Interviewer: The target is small ribosomal subunit protein eS6 from Salarchaeum: MATFDVVVADPEAGESHQFEVDGQDANRFLGRELGDEVDGDAVGLTGYTVELTGGSDAAGRPMRSDVRGSGLADLLLEGGPGFNPSRDGERKRVSVRGREVSEDTAQLNVKITEYGEDSVDALLGEDEESE

The starting antibody Fv, with heavy (H:) and light (L:) chains each numbered sequentially, is: VH: QVQLVQSGAEVKKPGASVKVSCKASGYTFIRSKVSWVRQAPGQGIEWMGWIDVLNGYTNYAQKVQGRVTMTTDRSTSTAYMDLRSLRSDDTAVYYCARQRKFYKKPPGGLGGLDVWGQGTTVTVSS VL: DVVMTQSPLSLPVTLGQPASISCRSSQSLLANNGSIKLNWFQQRPGQSPRRLIYKASNRSSGVPDRFSGSGSGTDFTLKISRVEAEDVGFYYCMQDFQDPYTFGGGTKVEIK

Designer: All structures and outcomes here come from computation rather than experiment.

Interviewer: What does H:Y103F do in the first trial?

Designer: It makes no predicted difference, so the starting design remains the reference. H:Tyr103 in CDR-H3 only grazes the target's Gln18, Phe19 and Glu20, and phenylalanine still brushes the first two. The hydroxyl seems to contribute little.

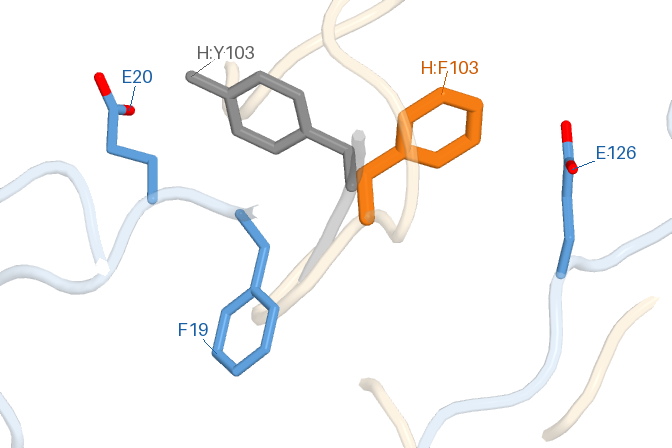
H:Y103F near target Phe19 and Glu20, with the old side chain gray, the new one orange and target residues blue. Each close-up shows one of several predicted models, with close polar atoms joined by dashes; some don't hold up in repeat predictions, and the text doesn't count them.

Interviewer: And H:L54I/L:K37H?

Designer: A predicted gain, and the pair becomes the reference. In CDR-H2, H:Ile54 lies against target Thr46 and Leu123, as leucine did. In CDR-L1, L:Lys37 formed salt bridges with Glu20 and Asp22, whereas histidine hydrogen-bonds to Thr3 and rests on Asp22. New salt bridges join H:Arg74 to Asp118 and H:Lys104 to Glu126, perhaps compensating. Neither mutation can be credited alone.

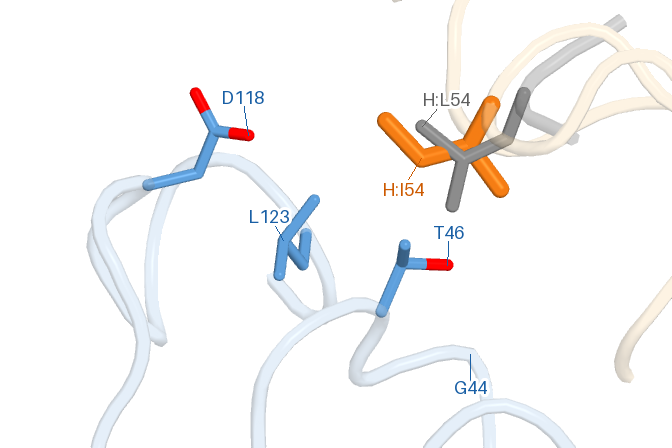
H:L54I with target Thr46 and Leu123.

Interviewer: How does H:R98N/L:N32F fare?

Designer: The predicted loss is large. H:Arg98 in CDR-H3 paired with target Glu129, while asparagine finds no stable partner. L:Asn32 in CDR-L1 hydrogen-bonded to the backbone of Thr3 and Thr105, which phenylalanine's ring cannot do, and it lies against Glu103 and Asp104 instead. Either loss of polar contacts could matter.

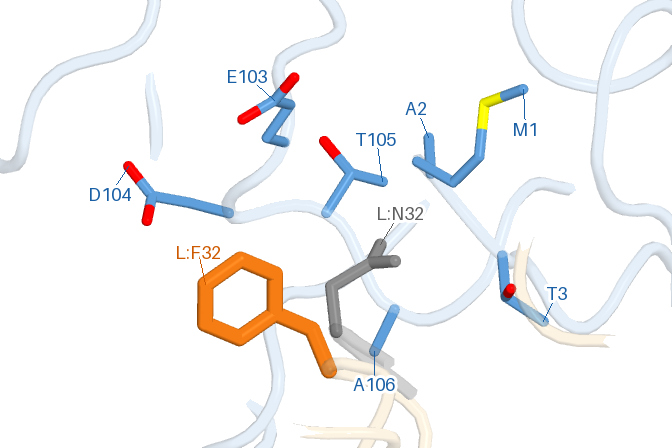
L:N32F with target Thr3, Glu103, Asp104 and Thr105.

Interviewer: What about H:Y27N/H:R100K?

Designer: That is a predicted loss. Position 27 in CDR-H1 has only glancing contact with either side chain. In CDR-H3, H:Lys100 pairs with target Asp127, where arginine paired with Glu129. Meanwhile H:Thr28 loses its hydrogen bonds to Asp127, and H:Arg31 its bond to the Asp121 backbone. The hold of CDR-H1 on the target's tail appears disturbed.

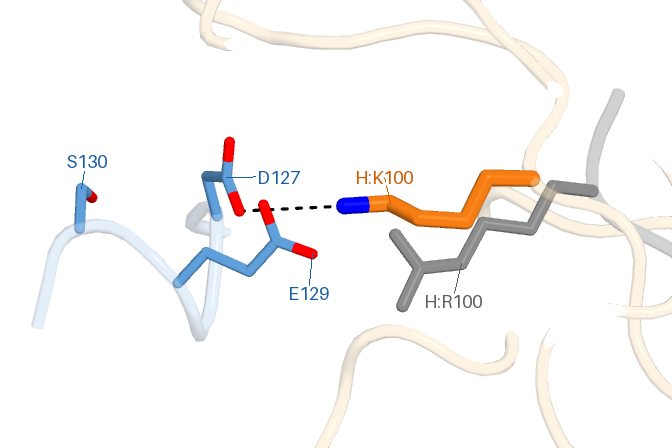
H:R100K with target Asp127 and Glu129.

Interviewer: What happens with H:Y103F on the current reference?

Designer: The prediction is essentially unchanged, and the reference stays. Here H:Tyr103 leans on target Glu20 and shares a backbone-to-backbone hydrogen bond with it, while phenylalanine merely grazes Phe19. The contacts don't explain why that costs so little.

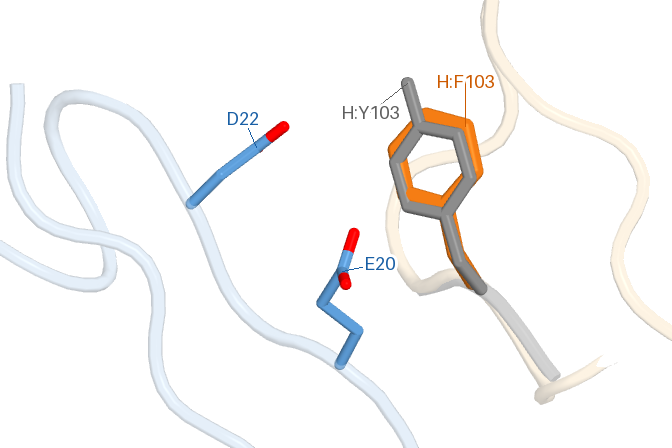
H:Y103F near target Glu20 and Asp22.

Interviewer: And H:Y57W?

Designer: It comes out level in the predictions and is not kept. H:Tyr57 in CDR-H2 has no lasting contact, while the larger tryptophan reaches target Arg28 and Asp41. Extra contact with this charged patch apparently adds little.

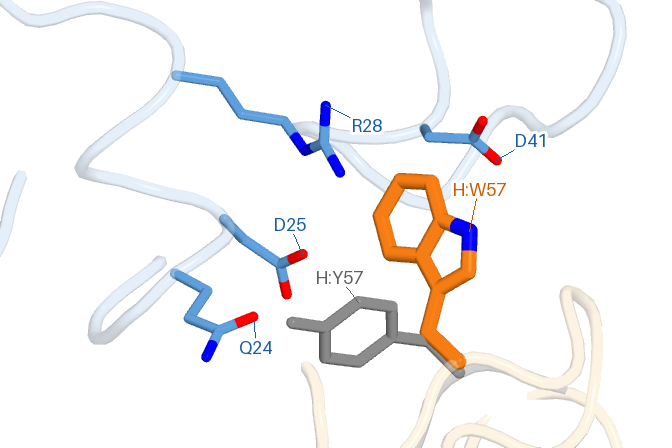
H:Y57W with target Arg28 and Asp41.

Interviewer: What comes of H:N55D/L:H37T?

Designer: A large predicted loss. H:Asn55 in CDR-H2 lightly touched target Asp41 and Thr46, and aspartate gains a salt bridge with Arg28. But L:Thr37 loses histidine's contacts with Thr3 and Asp22, probably because it is too short. H:Arg31 also lets go of the Asp121 and Ala122 backbone. The new bridge does not appear to offset this.

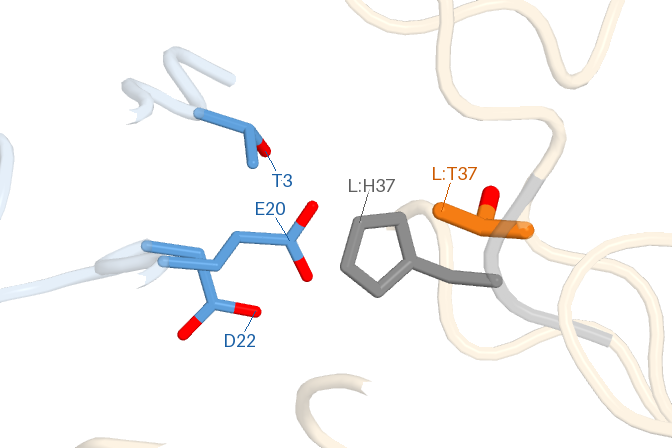
L:H37T with target Thr3, Glu20 and Asp22.

Interviewer: How about H:G108P?

Designer: The predicted effect is neutral, so glycine stays. Neither residue makes steady contact from this CDR-H3 position. The loop seems to tolerate proline's rigidity, although H:Lys104 loses its salt bridge with target Glu126.

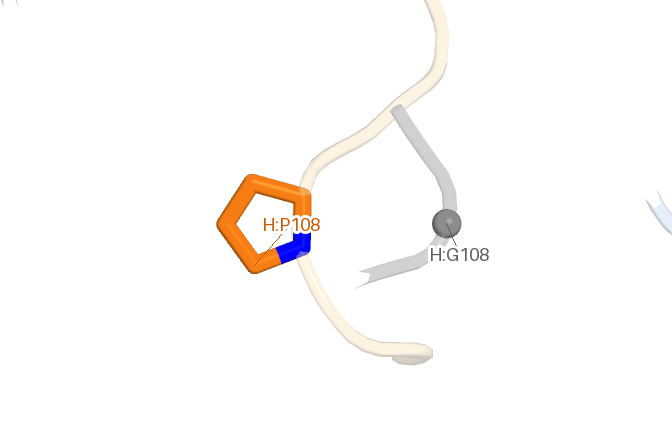
H:G108P, with the old binder laid onto the new pose and no target residue close enough to draw.

Interviewer: What does L:N33D/L:F97L do?

Designer: It brings a large predicted loss, with no reliable binding pose. L:Asn33 in CDR-L1 sat against target Thr3 and Asp5 and hydrogen-bonded to Asp5 and Glu20. Aspartate would remove the amide donor and put a negative charge beside two carboxylates. That is a plausible cause, since L:Phe97 in CDR-L3 only brushed Met1, but the mutations are not separated.

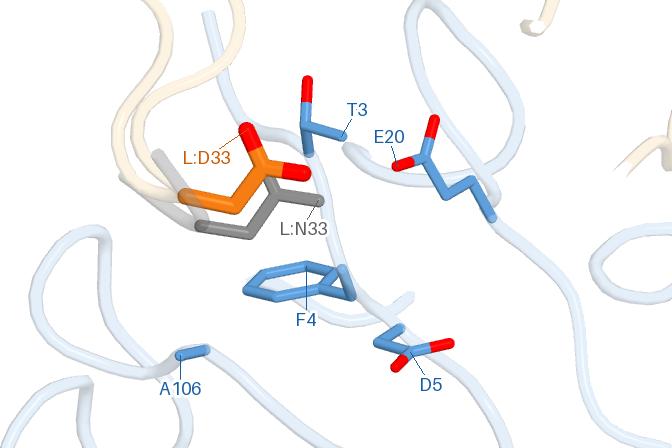
L:N33D with target Thr3, Asp5 and Glu20.

Interviewer: And H:K33H?

Designer: This single mutation gives a predicted loss. H:Lys33 in CDR-H1 just reaches target Asp25, and histidine makes no consistent contact. Even a loosely placed positive charge may help here, especially as H:Asp52 sits unfavorably near Asp25 in the starting design.

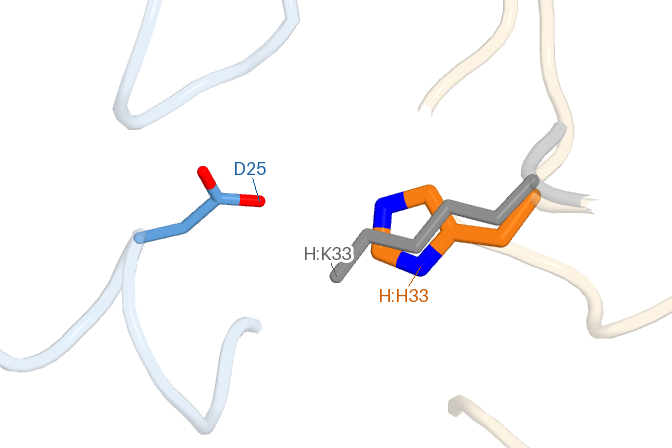
H:K33H with target Asp25.

Interviewer: How does H:F102I/H:Y103F/L:A31G turn out?

Designer: The result is a predicted gain, and all three enter the reference. In CDR-H3, H:Phe102 covered target Phe19, Val21, Val43 and Gly44, while isoleucine keeps only Phe19. H:Phe103 retains tyrosine's contacts with Glu20. In CDR-L1, L:Gly31 has less contact with Thr3 than alanine did, but L:Asn33 gains a backbone hydrogen bond to Thr3 and contact with Phe4. H:Lys104 trades Glu126 for the Leu124 backbone. Smaller residues may let the loops settle better, though no one mutation can take the credit.

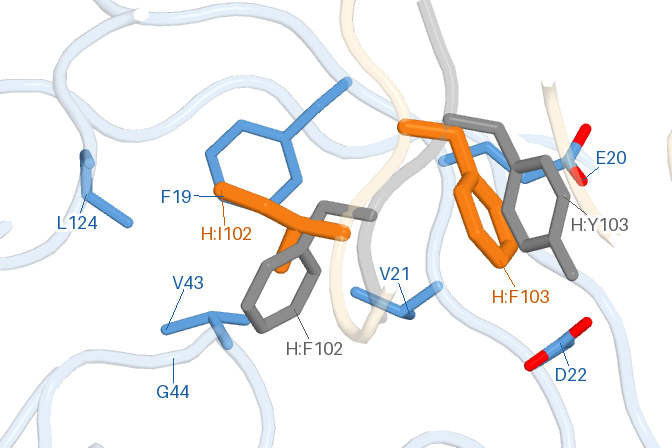
H:F102I/H:Y103F with target Phe19, Glu20, Val21 and Val43.

Interviewer: What about H:G112N?

Designer: We get a predicted gain and a new reference. Neither residue at this CDR-H3 position holds a contact with the target. H:Arg98 and H:Arg100 lose their salt bridges with Glu129, and L:Asp96 comes near the like-charged Asp22, so the contacts don't explain the gain. An effect on loop shape is possible.

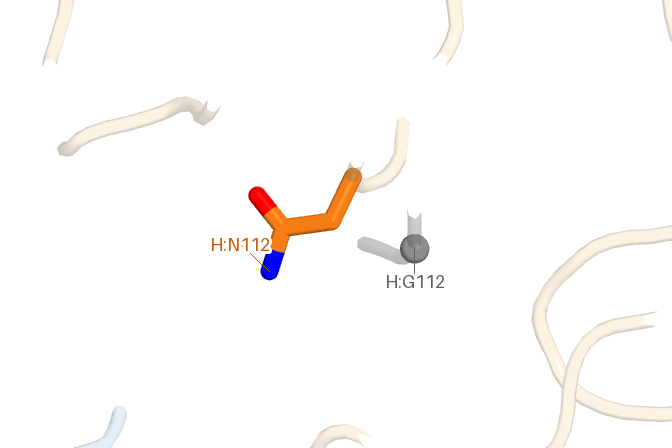
H:G112N, with no target residue close enough to draw.

Interviewer: And H:W50H/H:N59L/L:H37T?

Designer: Together they cause a large predicted loss. In CDR-H2, H:His50 hydrogen-bonds to target Gln24, where tryptophan lay against it, and H:Leu59 presses closer to Gln24 than asparagine did. L:Thr37 again gives up Thr3 and Asp22. Both trials containing L:H37T fare badly, which casts suspicion on it, although it never appears alone.

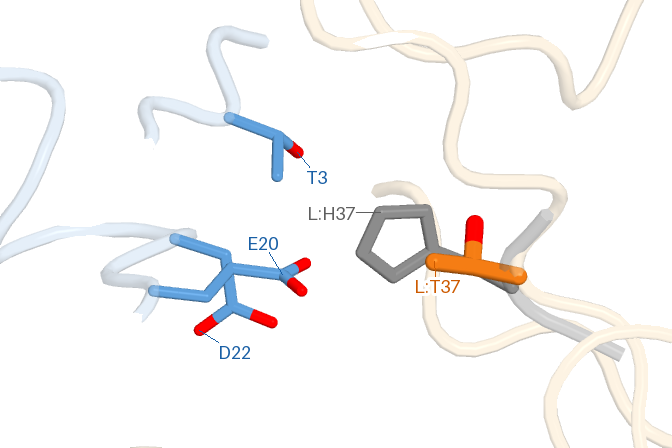
L:H37T beside target Thr3, Glu20 and Asp22.

Interviewer: What is the effect of H:I102Y/H:G109E?

Designer: The pair shows a predicted loss. H:Tyr102 keeps the contacts isoleucine now has with target Phe19 and Leu124, and adds a hydrogen bond to the Leu123 backbone. Position 109, also in CDR-H3, stays out of steady contact. The Glu129 salt bridges return, but H:Trp50 leaves Gln24, H:Phe103 leaves Asp22, and L:Asn32 no longer rests on Thr3. The ring's bulk may shift the fit, or the added glutamate may suit this acidic target poorly.

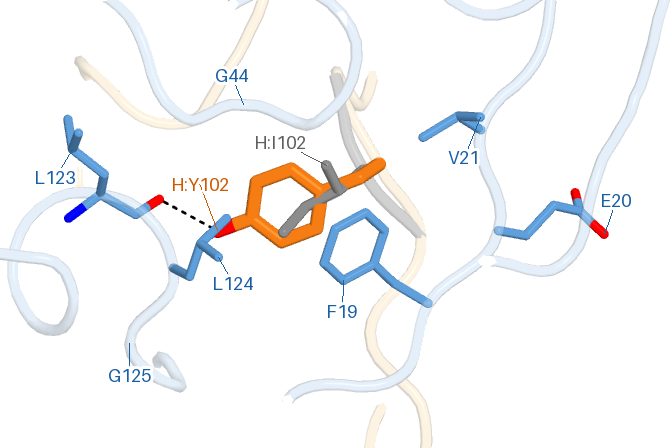
H:I102Y with target Phe19, Leu123 and Leu124.

Interviewer: How does H:R31N/H:F103R/L:S61K compare?

Designer: It amounts to a predicted loss. H:Asn31 still hydrogen-bonds to the target backbone, but lacks arginine's salt bridge with Asp127 and its bond to Asp121. H:Arg103 replaces the ring's packing on Glu20 and Asp22 with salt bridges, and L:Lys61 in CDR-L2 adds Glu129 to serine's contact with Glu131. Losing H:Arg31 may outweigh these additions, or position 103 may prefer a ring.

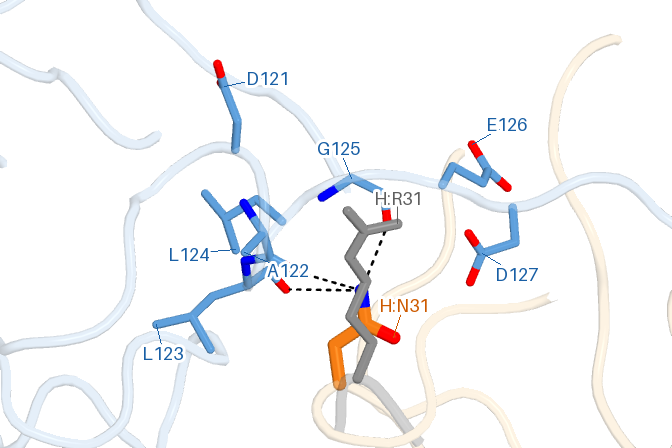
H:R31N with target Asp121, Ala122, Leu123, Gly125 and Asp127.

Interviewer: And H:F103Y?

Designer: No real change is predicted, so phenylalanine stays. Tyrosine keeps the backbone bond to target Glu20 and the packing on Glu20 and Asp22, and adds a hydrogen bond to Asp22. That bond may only repay the cost of taking the groups out of water.

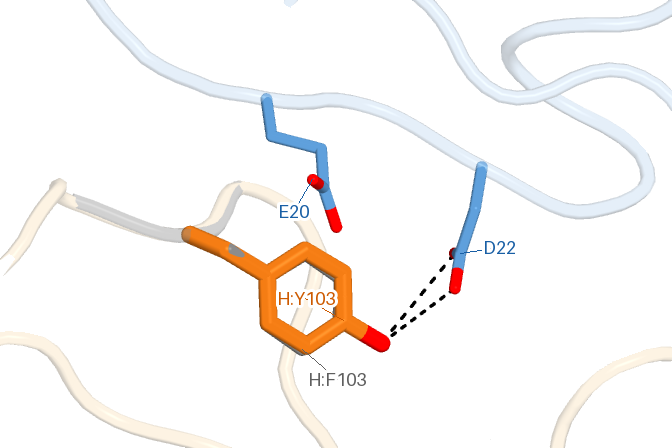
H:F103Y with target Glu20 and Asp22.

Interviewer: Which design is best overall?

Designer: The one carrying H:L54I/H:F102I/H:Y103F/H:G112N/L:A31G/L:K37H. It shows a large predicted gain over the start, with a confidently modelled interface. Its sequence is: VH: QVQLVQSGAEVKKPGASVKVSCKASGYTFIRSKVSWVRQAPGQGIEWMGWIDVINGYTNYAQKVQGRVTMTTDRSTSTAYMDLRSLRSDDTAVYYCARQRKIFKKPPGGLGNLDVWGQGTTVTVSS VL: DVVMTQSPLSLPVTLGQPASISCRSSQSLLGNNGSIHLNWFQQRPGQSPRRLIYKASNRSSGVPDRFSGSGSGTDFTLKISRVEAEDVGFYYCMQDFQDPYTFGGGTKVEIK

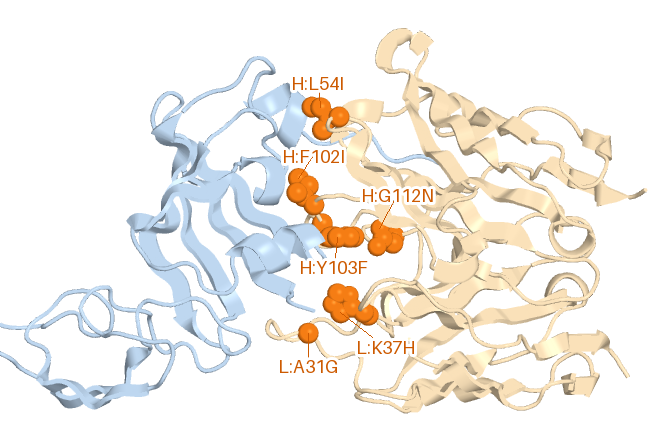
The whole final complex, with the target pale blue, the binder pale orange and side chains that differ from the start as orange spheres.

Interviewer: What does this target want from a binder?

Designer: The predictions favor hydrogen-bond donors and well-placed positive charges against its acidic surface and exposed backbone. On the light chain, that means asparagines at L:32 and L:33 for target Thr3, Thr105, Asp5 and Glu20. L:Ser35 and L:Lys55 also engage Glu20, and L:His37 spans Thr3 and Asp22.

On the heavy chain, they favor H:Arg31 and H:Thr28 holding the stretch from Asp121 to Asp127, H:Lys33 facing Asp25, and H:Arg74 pairing with Asp118. Compact hydrophobic side chains fit at H:54 against Thr46 and at H:102 against Phe19 and Leu124. Phenylalanine and tyrosine serve equally at H:103, and asparagine is preferred to glycine at H:112 despite making no steady contact.

They argue against histidine at H:33 and, less certainly because these came with other mutations, against a ring at L:32, an acid at L:33, threonine at L:37 and asparagine at H:31. An added salt bridge or extra contact does not by itself promise a predicted gain.